A site that crowds carboxylates together with lysines and aromatic rings poses an awkward chemical problem: any charge a binder brings may attract one neighbour and repel the next, and any polar group it buries must give up water. The largely helical site considered here, on phosphoribosyl-ATP pyrophosphatase from Cupriavidus metallidurans, was of this kind.

Target sequence: MSDNLSQADILARVAATLESRKPENGGDPEKSYVAKLFKKGDDAILKKIGEEATETVMAAKDARAADLADEAVSKVVYEVADLWFHTMVLLARIGRTPEDVVNELARREGLSGLVEKASRKE

Starting nanobody (VHH): EVQLVESGGGLVQPGGSLRLSCAASGRTSSVGLYGWFRQAPGKGRELVASIGRRKSDTYYPDSVEGRFTISRDNAKRMVYLQMNSLRAEDTAVYYCAASRAVYYTETMDYWGQGTQVTVSS

Backbone model:
């Protein structure tokens, strides 16, 4: 039977992998791109986020110029995924996870008030 | 399945340059990442460069940064390692490797047989 991963499981898996690449958890900057980003610190991570945001903008403009041809749209998804990945590196750096971002989005949809009320009930 | 064949190794003097080539064949569209690794006698295999699907998505450890450059030619299905300012400690067997993963160099799915680089006066 093949393994099935939910979309939430995939984000959690990425977050766990990033955590394992921190130098304090044995991540080796001589073997791992992510570990090197953590060692270089905040400015390196922030620069990568800016670069990937620019790549995303360029891919979107290219896709429009190609009338949303399937290959061009796929590159947009690739660049968005790369942008998300590097923002997840930032989140890990500051002790947060993609779940924290999902919870904030849920709050903006009007859902977190019910969850917060339930979780604070005694 | 992906096959990788290295070439271009040899003997070179300290301070010299050498270019390694890796020919990739088979189901190369599934590859997310190519890498060059090296193994000196009595030591473990170590990453020296990796490149993703975009030519600009390169990574180097500090020990070779500024001296080694990885590149790829998608039309020829070739991956290259340009090695400049070579030192005696760069002496090793160099391996081309490929992975279906995009961000993680610690586990490669496919390996070449290696090519010897010797830096000696």
């Amino acid at each position: 039977m093949s393994d099935n991963l939910s979309q939430a499981d995939i984000l959690a898996r990425v977050a766990a992998t990033l955590e394992s690449r921190k130098p304090e958890n044995g991540g080796d900057p001589e073997k791992s791109y992510v570990a090197k980003l953590f060692k270089k610190g905040d400015d390196a991570i922030l620069k990568k986020i800016g670069e990937e945001a620019t790549e995303t903008v360029m891919a979107a403009k290219d896709a429009r110029a190609a009338d949303l041809a399937d290959e061009a749209v796929s590159k947009v998804v690739y660049e968005v995924a790369d942008l998300w990945f590097h923002t997840m590196v930032l989140l890990a750096r500051i002790g947060r996870t993609p779940e924290d971002v999902v919870n904030e989005l849920a709050r903006r949809e009007g859902l977190s008030g019910l969850v917060e009320k339930a979780s604070r009930k005694e | 399945e992906v096959q990788l064949v290295e070439s271009g190794g040899g003997l070179v003097q300290p301070g010299g340059s050498l270019r390694l080539s890796c020919a990739a064949s088979g189901r190369t569209s599934s590859v997310g990442l190519y890498g060059w690794f090296r193994q000196a006698p009595g030591k473990g295999r170590e990453l020296v460069a990796s490149i993703g699907r975009r030519k600009s998505d390169t990574y180097y450890p500090d020990s070779v940064e500024g001296r080694f450059t990885i590149s790829r030619d998608n039309a020829k299905r070739m991956v290259y390692l340009q090695m400049n300012s070579l030192r005696a400690e760069d002496t090793a067997v160099y391996y081309c490797a490929a992975s279906r993963a995009v961000y993680y160099t610690e586990t490669m799915d496919y390996w070449g047989q290696g090519t010897q680089v010797t830096v000696s006066s």

None of these binders was made or assayed; structures and outcomes alike were computed. Residues are numbered sequentially along each chain, without an antibody scheme.

In the starting design, the binder's CDR2 placed Arg54 among target Glu52, Glu55, Glu79 and Asp82, while its CDR3 reached target Phe85 and Arg21. Framework residues Asp62 and Glu65 formed salt bridges with target Lys36. Each trial made one mutation in the running best, initially this design, and only improvements were carried forward.

## Trial 1: V102F

With V102F on the binder, predicted affinity fell sharply relative to the running best. Val102, in CDR3, had only grazed target Tyr78. The variant could not be placed reliably on the target, so crowding by the larger ring was just one possibility.

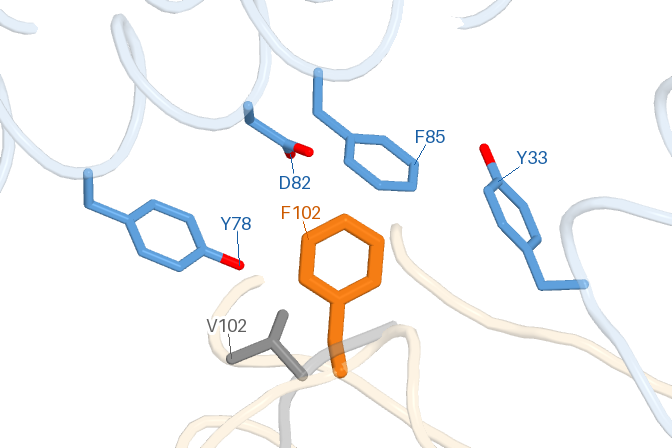
V102F near target Tyr78 and Phe85, with the old side chain gray, the new one orange and target residues blue. Here and below, any dashes link polar atoms that lie close in one sampled model; the description keeps to bonds found in a majority of the models.

## Trial 2: T105G

T105G seemed to hurt predicted binding. Thr105, in CDR3, had hydrogen-bonded to the backbone of target Lys31. Glycine has no side chain and may have loosened the loop, although the variant's pose was too uncertain to tell.

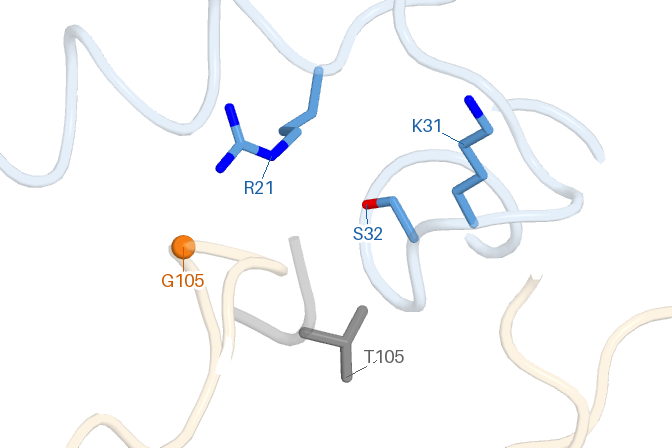
T105G laid onto the earlier design's pose, beside target Arg21, Lys31 and Ser32.

## Trial 3: Y104A

Y104A greatly reduced modelled target engagement. The ring of binder Tyr104 had rested against target Thr17 and Phe85. No dependable pose emerged, but alanine's methyl group probably could not cover the same surface.

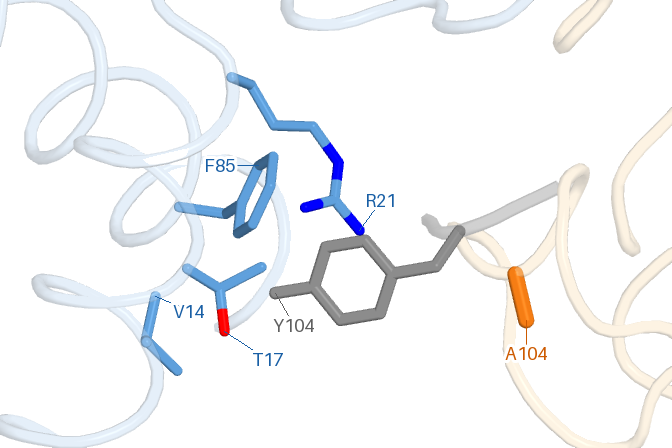
Y104A laid onto the earlier design's pose, near target Thr17 and Phe85.

## Trial 4: Y59L

The outcome of Y59L was a loss of predicted binding. Tyr59, in CDR2, had lain against target Ser32, Tyr33 and Lys36 while hydrogen-bonding to the backbone of Pro29. Leucine offered neither a flat ring nor a hydroxyl, a plausible cost, though its placement remained unresolved.

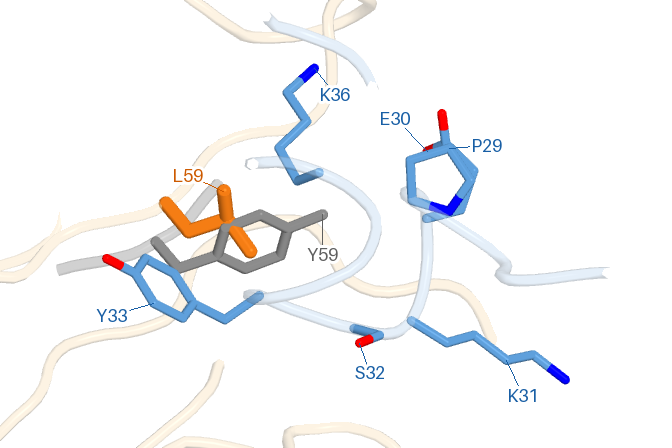
Y59L beside target Pro29, Tyr33 and Lys36.

## Trial 5: Y103F

With Y103F included, the binder was expected to underperform the running best. Tyr103, in CDR3, had contacted target Asp82 and Phe85 and hydrogen-bonded to the former. The variant's pose was uncertain, but only the hydroxyl had been removed, which suggested that this bond mattered.

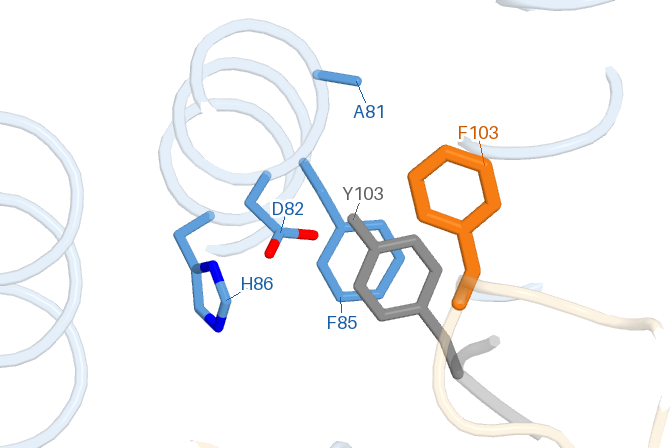
Y103F near target Asp82, Phe85 and His86.

## Trial 6: Y59H

In the Y59H variant, computed binding was weaker than in the running best. No trustworthy pose was found. Histidine kept a polar aromatic ring, but perhaps one too short to reach target Pro29 as tyrosine had.

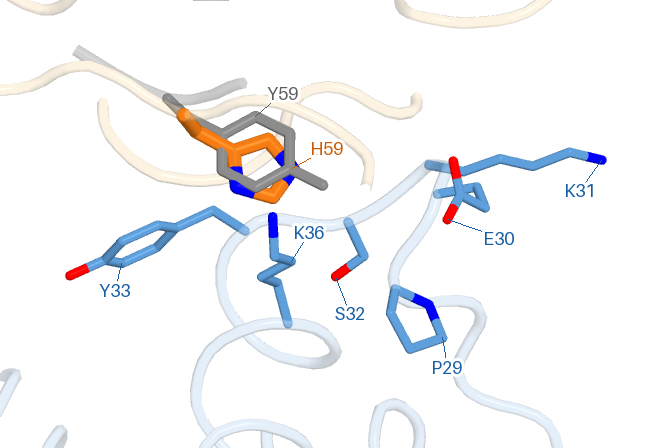
Y59H beside target Pro29, Ser32 and Tyr33.

## Trial 7: V102A

V102A left predicted affinity about level with the running best. Alanine made no lasting target contact, so valine's glancing touch on target Tyr78 apparently contributed little. With nothing gained, the binder kept Val102.

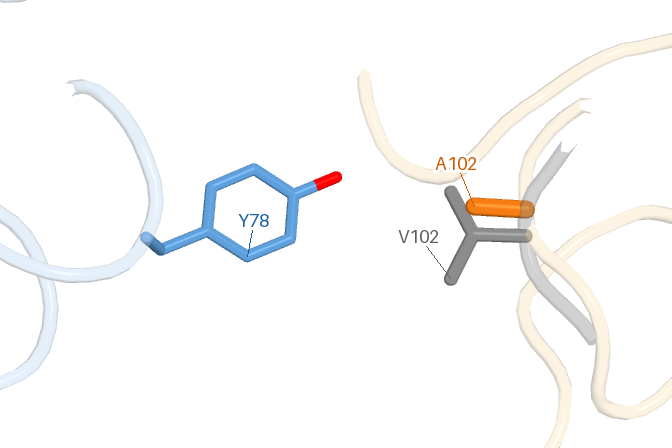
V102A next to target Tyr78.

## Trial 8: T105I

T105I appeared to harm modelled binding. Isoleucine kept threonine's branched shape but added bulk and lacked the hydroxyl. That may have cost the hydrogen bond to target Lys31, though no reliable pose was available to show it.

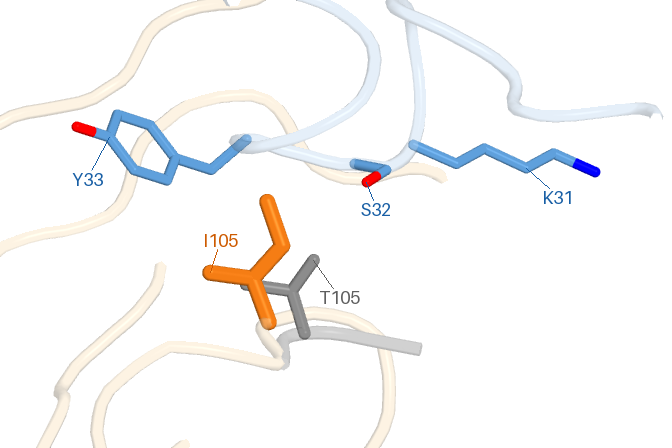
T105I beside target Lys31, Ser32 and Tyr33.

## Trial 9: Y59R

Y59R cut predicted target engagement severely. Besides giving up tyrosine's ring, it introduced a positive charge at a position that had touched target Lys36. Repulsion was a reasonable guess, but the variant's contacts could not be established.

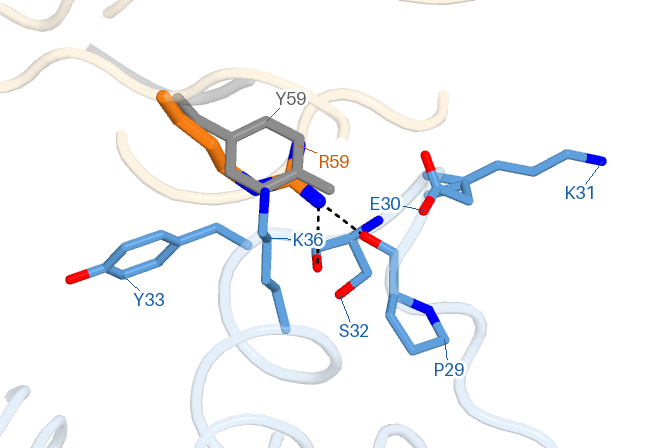
Y59R near target Pro29, Glu30 and Lys36.

## Trial 10: D57E

The result of D57E was a loss of computed binding. Asp57, in CDR2, already sat close to the like charges of target Glu52 and Asp82. A longer acid may have worsened that mismatch, although the new pose was unclear.

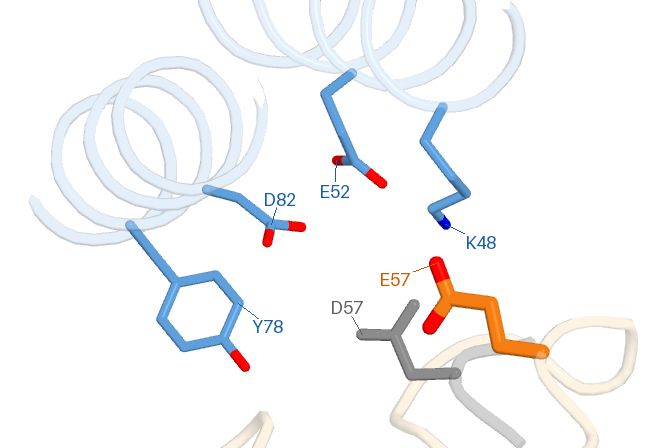
D57E among target Lys48, Glu52 and Asp82.

## Trial 11: T105V

A binder carrying T105V was predicted to fall short of the running best. Valine nearly matches threonine in shape, so suspicion fell on the missing hydroxyl and the bond to target Lys31. Again, no firm pose could confirm this.

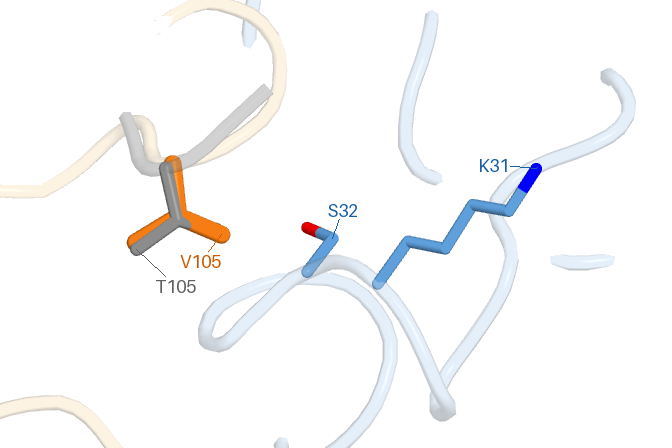
T105V beside target Lys31 and Ser32.

## Trial 12: G52L

In the G52L variant, predicted binding was far stronger than in the running best. Gly52, in the binder's CDR2, had made no stable target contact, and leucine only brushed target Tyr78.

The larger change involved binder Arg54. It gave up salt bridges to target Glu52 and Glu79 and its packing against Glu55, and gained a salt bridge to Glu71, a hydrogen bond to Ser74 and packing against Tyr78. Leucine therefore probably acted indirectly, filling space or restricting the loop so that its neighbour sat differently. G52L was carried forward in the new running best.

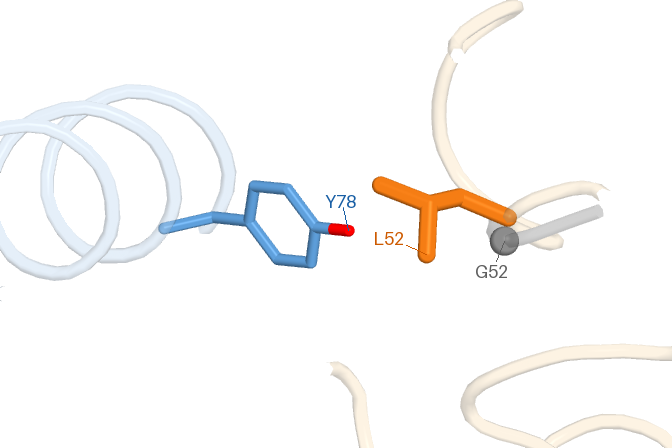
G52L next to target Tyr78.

## Trial 13: T105V

Added to the G52L design, T105V decreased predicted affinity. Binder Thr105 had by now been hydrogen-bonding to the backbones of both target Lys31 and Tyr33, whereas valine merely skimmed Lys31. Binder Tyr103 also shifted its packing from target Asp82 to Tyr33 and His86, but the lost bonds seemed the simplest explanation.

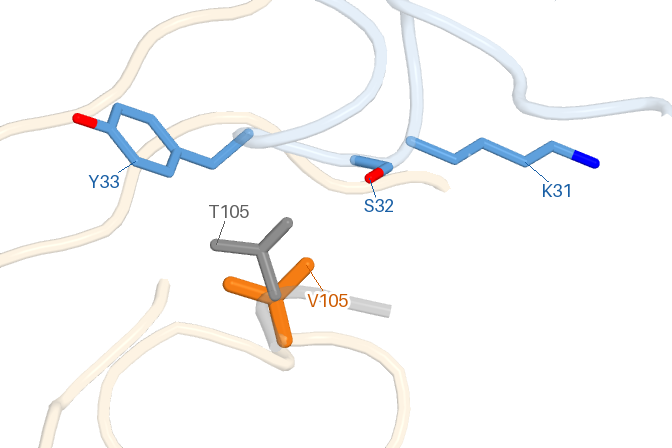
T105V near target Lys31, Ser32 and Tyr33.

## Trial 14: D57Y

D57Y seemed to weaken computed binding. In the running best, binder Asp57 formed a salt bridge with target Lys48 despite the nearby acids. Tyrosine touched and hydrogen-bonded to target Glu52 instead, which apparently did not repay the lost bridge, even with the repulsion removed.

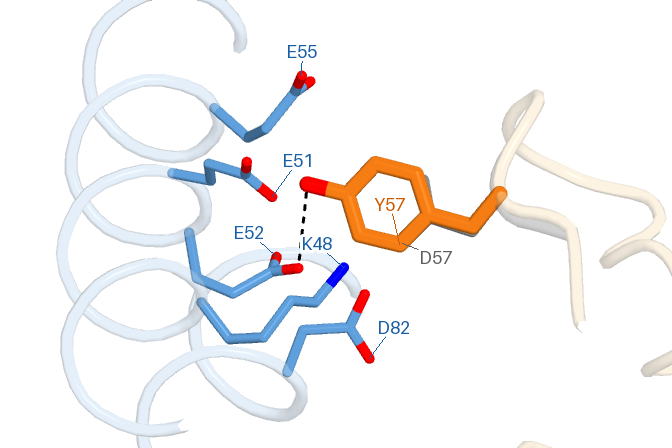
D57Y among target Lys48, Glu52, Glu55 and Asp82.

## Trial 15: V102F

V102F reduced modelled engagement relative to the running best. Phenylalanine settled against target Tyr78, which valine had hardly reached, and binder Tyr103 and Glu106 gained contacts too. These added contacts did not explain the loss.

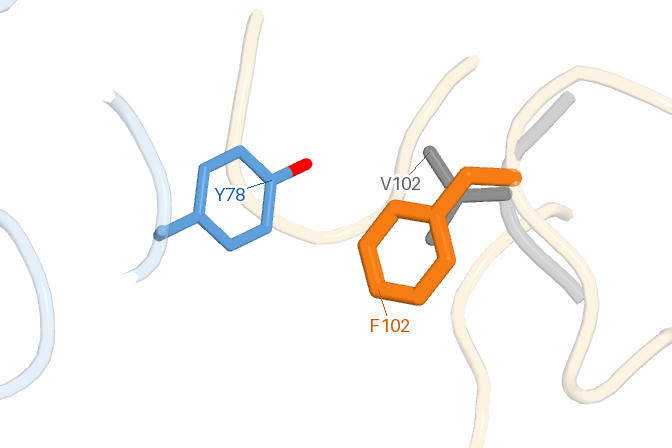
V102F beside target Tyr78.

## Trial 16: T105I

The outcome of T105I was a drop in predicted binding. Isoleucine leaned on target Lys31 and Ser32 but lacked threonine's hydrogen bonds to the target backbone. Nonpolar contact seemed a poor substitute where peptide groups needed a polar partner.

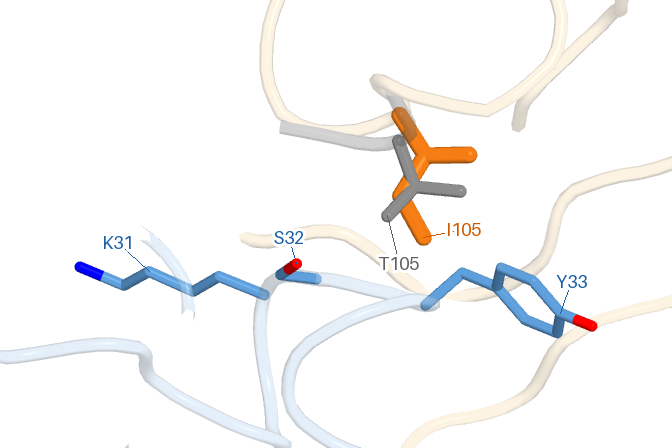
T105I near target Lys31, Ser32 and Tyr33.

## Trial 17: Y103G

With Y103G, the binder was expected to trail the running best by a wide margin. Glycine kept none of tyrosine's contacts with target Asp82 and Phe85. Despite some new packing nearby, binder Arg54, Tyr104 and Thr105 lost contacts with target Ser74, Thr17 and Lys31, respectively, suggesting that the side chain had also helped position other residues.

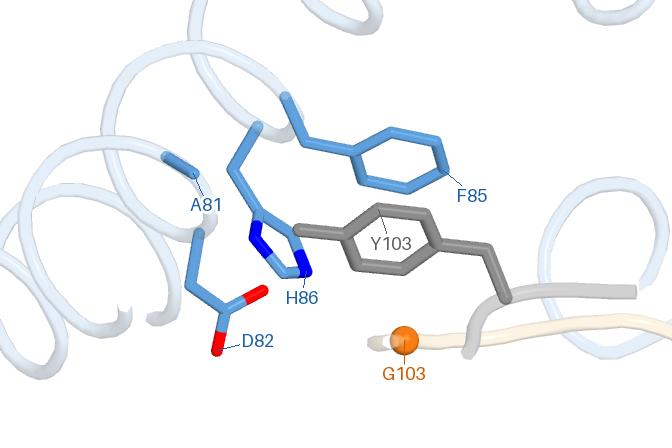
Y103G near target Asp82, Phe85 and His86.

## Trial 18: Y103R

In the Y103R variant, modelled binding was stronger than in the running best. Where tyrosine had hydrogen-bonded to target Asp82, arginine formed salt bridges with both Asp82 and Glu52 and lay against Tyr33, Phe85 and His86. Its long chain and flat, charged tip apparently suited acids and rings alike, enough to outweigh the nearby positive charge of target Lys48. Y103R was kept.

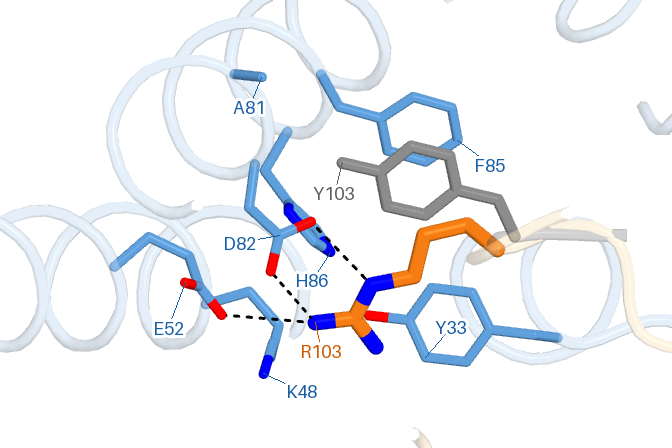
Y103R among target Tyr33, Lys48, Glu52, Asp82 and Phe85.

## The best design and what the predictions favored

The best design overall was G52L/Y103R, predicted to bind far better than the start, with a confidently modelled interface.

Final sequence: EVQLVESGGGLVQPGGSLRLSCAASGRTSSVGLYGWFRQAPGKGRELVASILRRKSDTYYPDSVEGRFTISRDNAKRMVYLQMNSLRAEDTAVYYCAASRAVRYTETMDYWGQGTQVTVSS

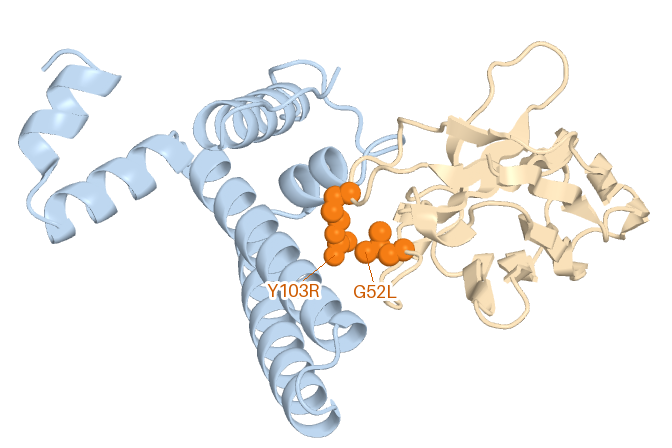
The whole final complex, with the target pale blue, the binder pale orange and the G52L/Y103R side chains as orange spheres.

The predictions favored positive charge facing the target's acids. In the final model, binder Arg103 and Lys55 shared target Glu52 and Asp82, with Lys55 also reaching Glu79, while binder Arg54 paired with target Glu71. Leucine at binder position 52 brought a large predicted gain, probably by shaping CDR2.

Elsewhere on the binder, they favored tyrosine at 59 for packing and a hydrogen bond, a large ring at 104 against target Phe85, threonine at 105 for the target backbone, and aspartate at 57 near target Lys48. The framework contacts with target Lys36 persisted, as did binder Glu106's salt bridge to target Arg21, but neither was probed by mutation.

The changes to avoid, on these predictions, were a bulky ring at binder position 102, where valine or alanine sufficed; glycine or a nonpolar side chain at 103 or 105; trimming Tyr104; enlarging Asp57; and replacing Tyr59, especially with arginine.